Side-chain changes in a minibinder against a Cytophagia SDR family oxidoreductase

The target, an SDR family oxidoreductase from Cytophagia, has the sequence: MKKFVVTGAAQGIGFQIAKDLLDQGHFVILNDLDFDLLVLAAKQLNEEGFVNFSVISSNAASHEFLEFLDIELNNTPGDLYGVVCNAGITTFGDFWSYQPSSLEAILEVNIKGTFFLIQKIASHLRDKKLPGSVVVISSVTGHIAHPNLAAYGMTKAALNQLVKNLVIDLSPFQIRINAVSPGATLTERTQSDSQYQNNWSEITPLGKPATVQDISEAVLFFLSEQSKHITGQALVVDGGWTSVGIPPNS

The starting minibinder, 63 residues long, has the sequence: MSEIEKVKKKVEKLFEEMKENMEKRLKKKGKDPDDYAFELRFGEKSGSLMFAISFYNKKDLEK

Structure prediction before any mutation:
């Protein structure tokens, strides 16, 4: 039995990853800032008969969370093996009117929070002499331009570079680090939006937006022994969208 | 009652409901609930409340 930490785990991509790890027989620590969503997630796991999980309602970017997490890591079953850094915020905004407070908030959560979560997890693995795998949830917007997501895309591009740099620091301890960059994905927020589904289906070469299962499969690959020689990479999962331009009409 | 105490009480009630449901499920499968840990832990810092709810088989804990 291995142990995994998944942040932003109350719904969407994070929840699917947590369930898939539980289905593999692992211990999973689920974290989310949203108290009510995390309560619903815990109830669903309980109703489905899952054991070997812990839920932590806290801001993943806070120092208080890291102290609380350390206690849970030391007092729950299994050796820590991996973390999925999925907690983040998306703040759409017109470039010309984007507010300083919005920029400060997105940097705090997406950059500072991710950096110190990785530091905490990697320190635990190093101190315990355990190998491991870190997966950072980035975005296609960290690779290609997207309207009204300049700040968000900037944070995700920075995470792609952080992943590369930490190969240096983590590899001596047999800790791998990679990023998964989702494209348009059907989640609880987007599933009821038929315009979202239609628009992305029209421009996605594989003909539809990703499901949360599509993203989870890529993440689980990076958490598994099947990727044991892969580190420092960013894998785009977008059905080919960022690989093509719009062809000219004939 | 303070807002933190109200949230604690809500979490405690949720925890007991989840524990009862899990105990029934274990018994129906012929398993002993006493072999399992059902834990609730709170943390209070800087005016914030954190909690952890944990379920696991006690035999899976490192000895």
């Amino acid at each position: 039995m291995k142990k995994f930490v998944v942040t932003g785990a109350a719904q969407g991509i994070g929840f699917q990853i947590a369930k898939d790890l539980l289905d593999q027989g692992h211990f999973v620590i689920l974290n989310d800032l949203d108290f009510d969503l995390l309560v619903l997630a815990a109830k669903q796991l309980n109703e489905e008969g899952f054991v070997n999980f812990s839920v932590i309602s806290s801001n993943a970017a806070s120092h208080e969370f890291l102290e609380f997490l350390d206690i849970e890591l030391n007092n729950t079953p299994g050796d820590l093996y991996g973390v999925v850094c999925n907690a983040g915020i998306t703040t759409f905004g017109d470039f010309w009117s984007y507010q300083p407070s919005s920029l400060e908030a997105i940097l705090e959560v997406n950059i500072k929070g991710t950096f110190f979560l990785i530091q905490k997890i990697a320190s635990h693995l190093r101190d315990k002499k355990l190998p491991g795998s870190v997966v950072v949830i980035s975005s296609v917007t960290g690779h290609i331009a997207h309207p009204n997501l300049a700040a968000y895309g900037m944070t995700k591009a920075a995470l792609n570079q952080l992943v590369k740099n930490l190969v240096i620091d983590l590899s001596p301890f047999q800790i791998r680090i990679n990023a998964v960059s989702p494209g348009a994905t059907l989640t609880e927020r987007t599933q009821s939006d038929s315009q979202y589904q239609n628009n992305w289906s029209e421009i996605t070469p594989l003909g539809k937006p990703a499901t949360v299962q599509d993203i989870s499969e890529a993440v689980l690959f990076f958490l598994s022994e099947q990727s044991k020689h892969i580190t420092g990479q960013a894998l785009v999962v977008d059905g080919g969208w960022t690989s093509v331009g719009i062809p000219p009409n004939s | 009652m303070s807002e933190i105490e109200k949230v604690k009480k809500k979490v405690e009630k949720l925890f007991e409901e989840m524990k009862e449901n899990m105990e029934k499920r274990l018994k129906k499968k012929g398993k002993d609930p006493d072999d399992y840990a059902f834990e609730l832990r709170f943390g209070e810092k800087s005016g914030s409340l954190m909690f952890a709810i944990s379920f696991y088989n006690k035999k899976d804990l490192e000895k």

The site is a target strand, F53 to S58, flanked by a helix bearing F35, V39 and N46 and another bearing E64, F68 and E72. The binder's second strand pairs with this strand, while its first helix lies against the F35 helix and its first strand reaches the F68 helix. All structures and binding effects here come from computation, not experiment.

1. Mutating R to E at position 41, D to H at 60 and L to E at 61 is predicted to be damaging. In the binder's first strand, R41 forms a salt bridge with target E72, whereas glutamate puts like charges together, a plausible penalty. The binder's loop at 60 and 61 also releases target T76 and P77. The starting design remains the running best.

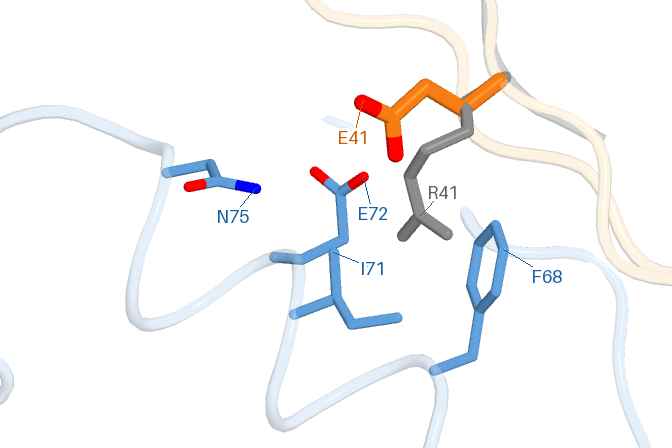
R to E at position 41 near target F68, I71 and E72, with the old side chain gray, the new one orange and target residues blue. These views use one predicted model apiece and draw its polar contacts as dashes; the description keeps to bonds found in a majority of the models.

2. With R to M at position 41, S to H at 54 and N to S at 57, the design is predicted to bind worse. Uncharged methionine loses the salt bridge and only grazes target F68. In the binder's second strand, H54 keeps a hydrogen bond to target E72 but not to target S54. Either loss could matter; position 57 makes little contact throughout.

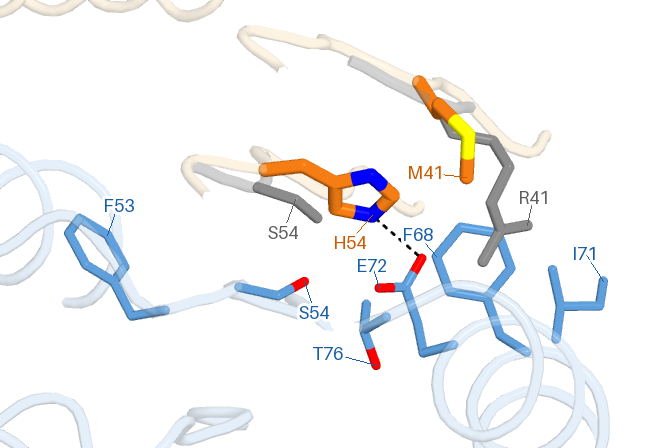
S to H at position 54 and R to M at 41, with target S54, F68 and E72.

3. The combination of R to K at position 41, F to Q at 51 and F to Y at 55 is predicted to be tolerated, without improving on the running best. Lysine preserves the bridge to target E72, suggesting that positive charge is what counts there. Binder Q51 still meets target F35 and S57, and Y55 retains the strand pairing while reaching target V51.

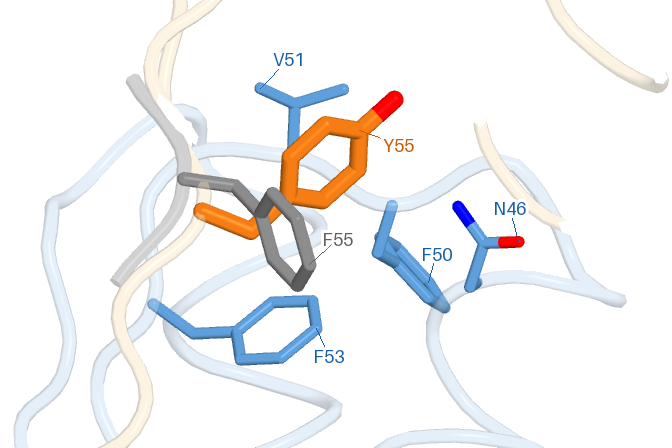
F to Y at position 55, with target N46, V51 and F53.

4. Changing R to Q at position 25, M to Y at 50 and S to P at 54 is predicted to weaken binding. On the binder's helix, glutamine loses arginine's hydrogen bonds to the backbone of target N46 and E47. Tyrosine keeps target F68 but leaves S58 and E64. Proline, generally ill suited to strands, gives up serine's hydrogen bonds. Blame cannot be apportioned.

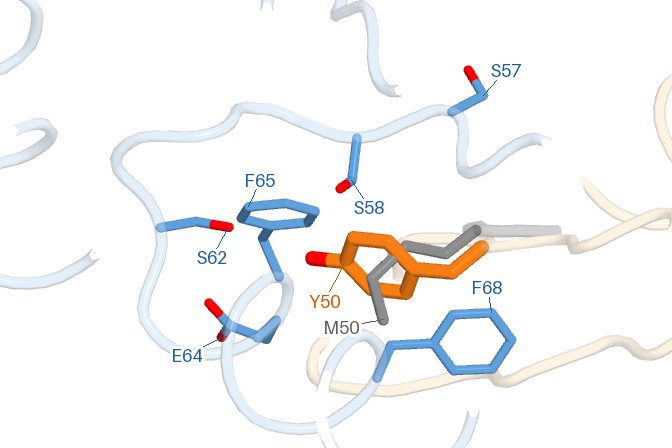
M to Y at position 50, with target S58, E64 and F68.

5. Worse binding is predicted for M to H at position 50, Y to T at 56 and D to L at 60. Histidine adds a hydrogen bond to target S58, and leucine keeps aspartate's partners. However, the smaller threonine no longer reaches target F27, and binder S54 loses its hydrogen bonds, which may outweigh the gain.

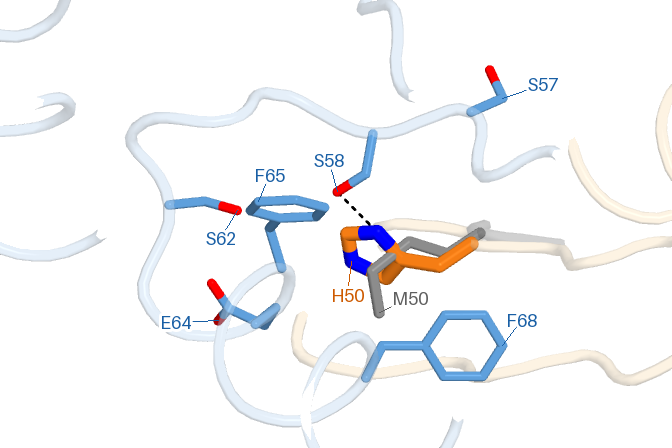
M to H at position 50, with target S58, E64 and F68.

6. A lone mutation, G to I at position 43, is predicted to be neutral and is not kept. Isoleucine rests on target F68, which glycine scarcely reached. Binder R41 meanwhile leaves target I71, and binder S54 loses its bond to target E72, perhaps cancelling the benefit.

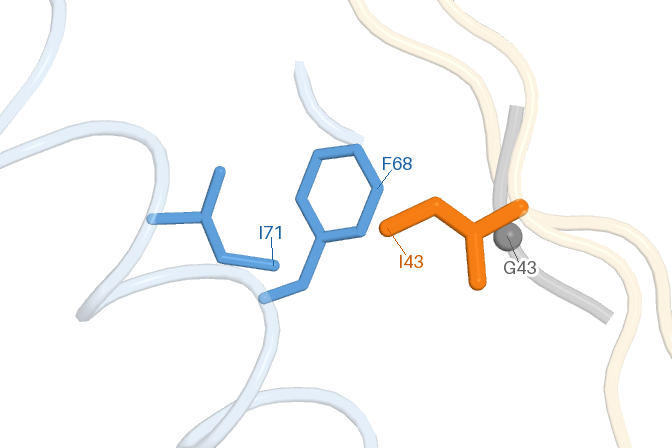
G to I at position 43, with target F68 and I71.

7. Together, K to R at position 10, F to L at 42 and K to V at 45 are predicted to be tolerated, so the running best stands. Arginine reproduces lysine's contact with target F35 and salt bridge to D36, and position 42 stays peripheral. Valine still touches target E64 but forfeits the bridge to E67, which appears dispensable.

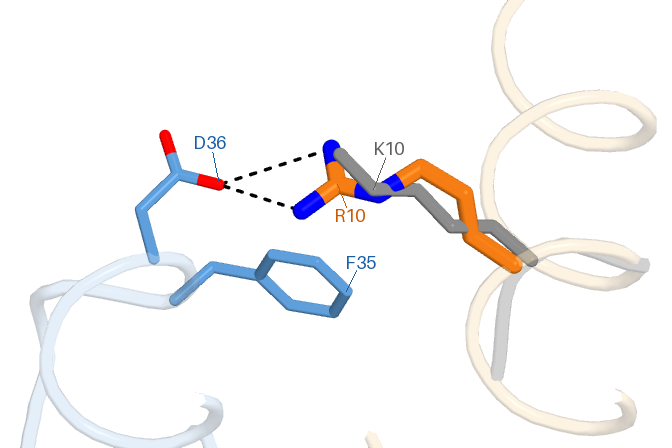
K to R at position 10, with target F35 and D36.

8. Replacing N with D at position 57 is predicted to leave binding about the same. Both residues merely brush target N52, so the new charge has no evident partner. The mutation is dropped.

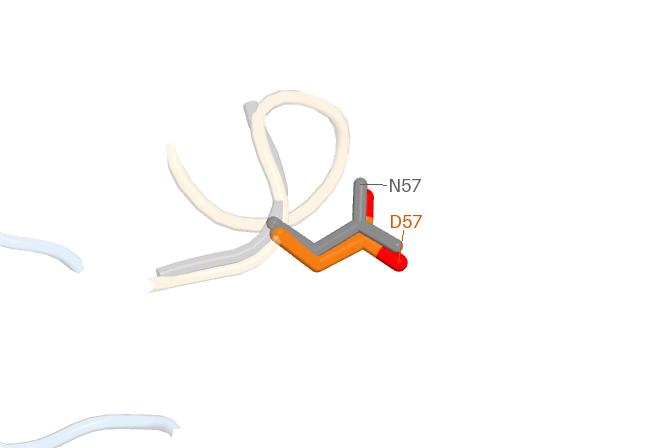
N to D at position 57, with no target residue near enough to be drawn.

9. The design carrying R to Y at position 25, A to M at 52 and I to R at 53 is predicted to bind far worse. Tyrosine loses the bonds to the target backbone. Methionine reaches target I71 and the new arginine bonds to target N46, but binder M18 loses its hold on target A42 and its bond to N46. A charge beside hydrophobic target V55 may be unsettling the binder's helix.

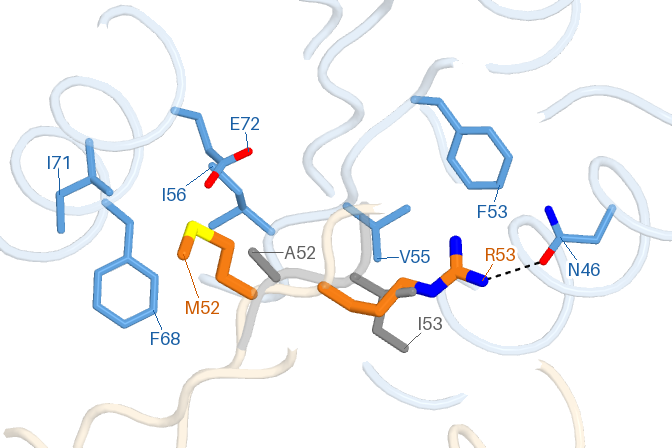
A to M at position 52 and I to R at 53, with target N46, V55, F68 and I71.

10. On its own, Y to F at position 56 is predicted to be tolerated. The ring stays on target F27 and P77 and also touches T76, so the hydroxyl seems unnecessary. With no clear gain, tyrosine stays.

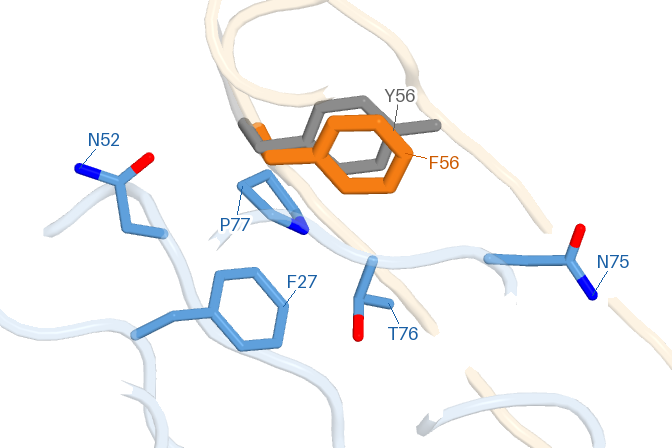
Y to F at position 56, with target F27, T76 and P77.

11. Mutating R to S at position 25, I to D at 53 and Y to M at 56 is predicted to be severely damaging. Methionine keeps tyrosine's partners, but short serine loses the bonds to target N46 and E47, and aspartate sets a charge against target V55. Round 9 likewise removed binder R25 and charged position 53, so these effects cannot be separated.

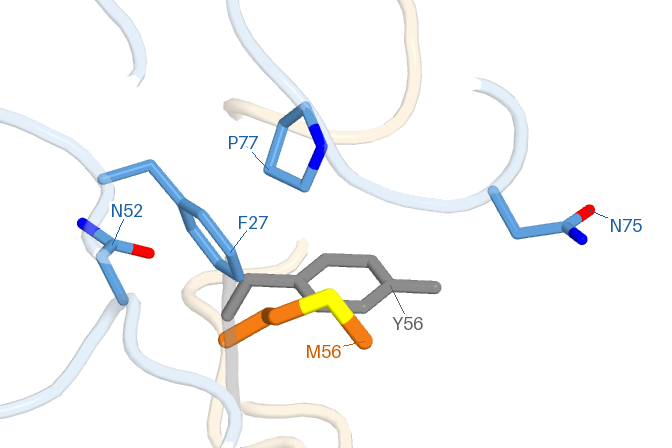
Y to M at position 56, with target F27 and P77.

12. With M to N at position 50, A to K at 52 and Y to F at 56, binding is predicted to be worse. Lysine bridges to target E72, but binder R41 loses its own bridge, suggesting competition. Asparagine no longer reaches target E64. Since F56 was tolerated alone, the other mutations are the likelier causes.

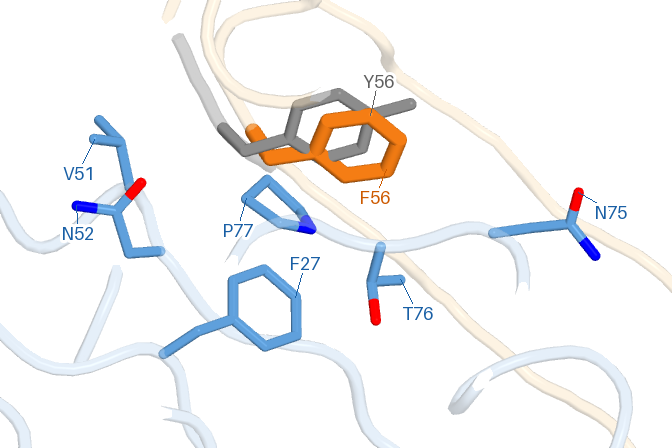
Y to F at position 56, with target F27, V51, T76 and P77.

13. Far worse binding is predicted for M to K at position 18, F to I at 55 and Y to L at 56. The model cannot place this binder reliably, so its contacts are unknown. In the running best, binder M18 and F55 both lie against target F53, and Y56 against target F27. Adding charge while removing aromatic rings may disrupt this hydrophobic packing.

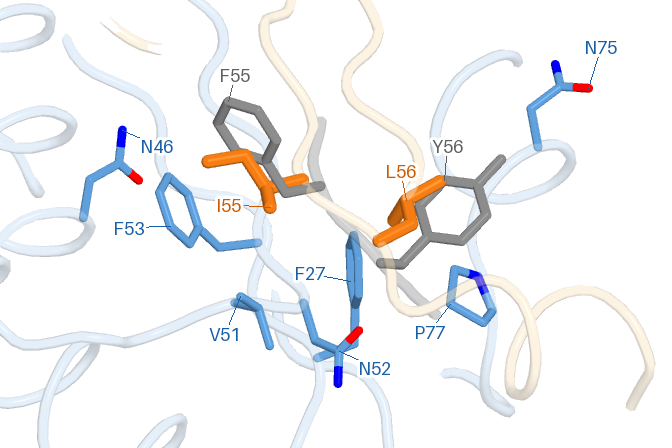
F to I at position 55 and Y to L at 56, with target F27, F53 and P77.

14. The mutations V to L at position 7, N to H at 21 and I to W at 53 are predicted to be tolerated, and are not carried forward. Tryptophan extends to target V39 and A42, so hydrophobic bulk seems to fit here, and histidine bonds to target N46. Possibly offsetting this, leucine loses steady contact with target F35 and binder M18 loses its bond to N46.

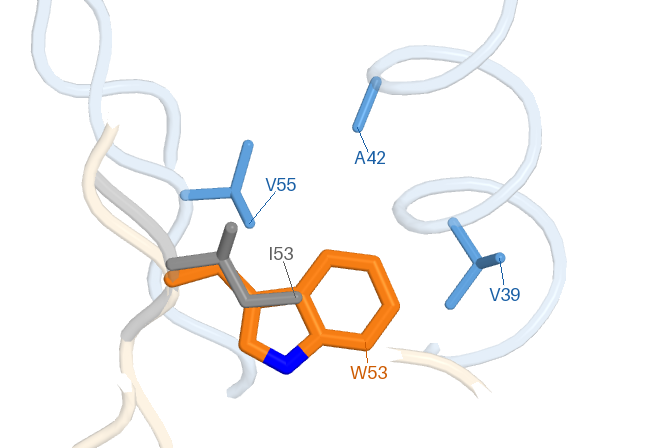
I to W at position 53, with target V39, A42 and V55.

15. Changing F to V at position 42, F to M at 51 and L to H at 61 is predicted to be damaging. Valine loses an already faint contact, while histidine adds target N75. Methionine keeps target F35, but its backbone no longer pairs with target S57, and binder S54 loses its bond to target E72. A loosened strand could explain the result.

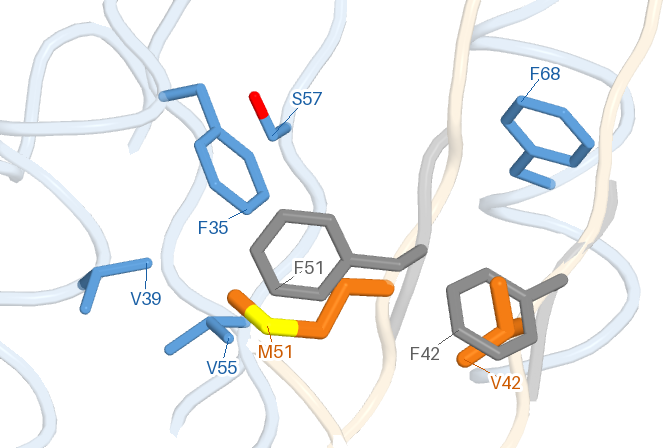
F to M at position 51 and F to V at 42, with target F35, S57 and F68.

16. The single mutation S to T at position 54 is predicted to be advantageous. Threonine keeps serine's hydrogen bonds to target S54 and E72. Nearby, binder Y56 now touches target N52, and binder N57 forms a backbone hydrogen bond to it. Branched threonine generally favors strands and may steady the pairing. This design becomes the running best.

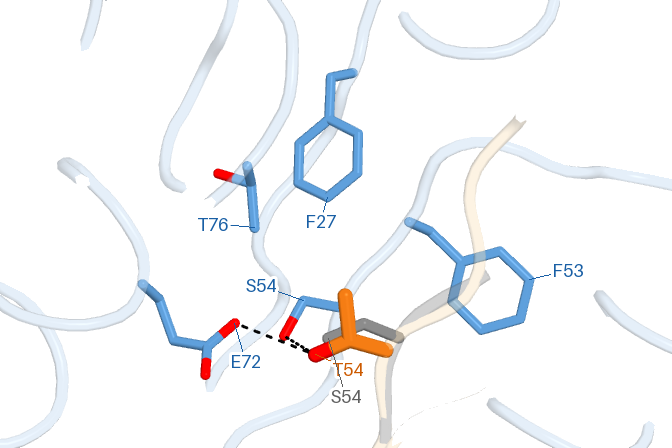
S to T at position 54, with target F27, S54 and E72.

17. On this new background, F to M at position 51 is predicted to be neutral. Methionine touches target F35 and V39 and this time remains paired with S57, so it need not have caused the decline in round 15. Phenylalanine is retained.

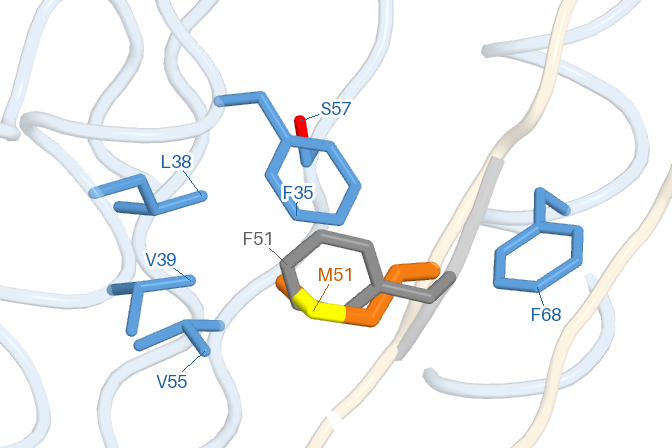
F to M at position 51, with target F35, V39 and S57.

18. With V to L at position 7, K to H at 45 and F to W at 51, the design is predicted to bind better. Tryptophan spans target F35, L38 and V39, keeps the backbone pairing and adds a hydrogen bond to S57. Histidine gains a hydrogen bond to target E64, and leucine stays on F35. The larger ring is a plausible contributor, but no variant isolates it. These mutations are all kept.

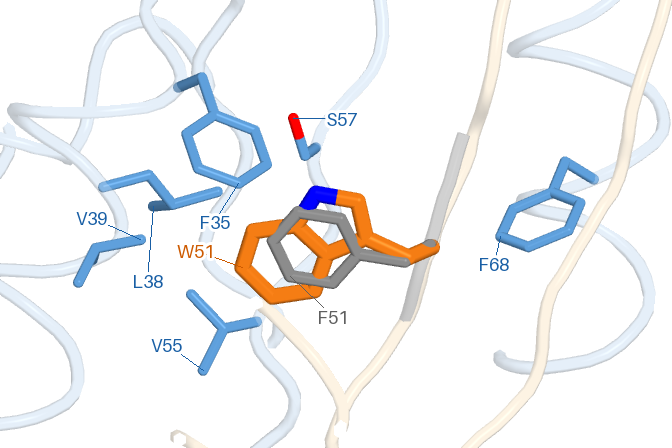
F to W at position 51, with target F35, L38, V39 and S57.

The overall best design, combining L7, H45, W51 and T54, is predicted to bind far better than the start, through a confidently modelled interface. Its sequence is: MSEIEKLKKKVEKLFEEMKENMEKRLKKKGKDPDDYAFELRFGEHSGSLMWAITFYNKKDLEK

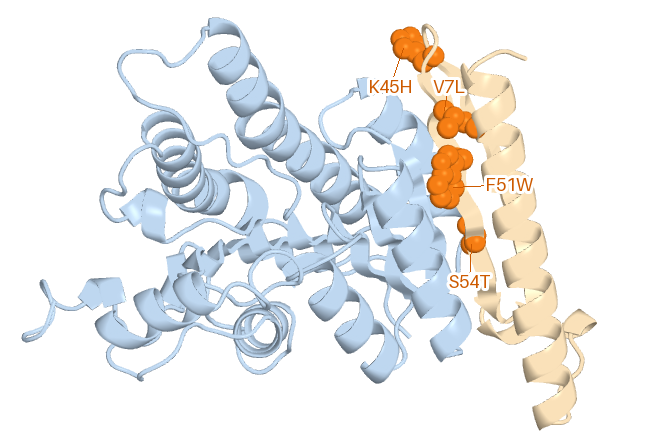
The final complex, with the target pale blue, the binder pale orange and side chains that differ from the start as orange spheres.

The predictions favor a binder strand paired with target F53 to S57, with threonine at binder position 54 bonding to target S54 and E72. Around it they favor hydrophobic side chains: tryptophan at 51 against target F35, L38 and V39, methionine at 50 against F68, methionine at 18 and an aromatic ring at 55 against F53, and another ring at 56 against F27 and P77. Polar support comes from a positive charge at 41 facing target E72, arginine at 25 reaching the backbone of N46 and E47, and histidine at 45 beside E64.

They disfavor losing the positive charge at binder position 41, replacing R25 or M50, placing charge at 18, 52 or 53, and putting proline or histidine at 54. These cautions are provisional, since each comes from mutations made in combination.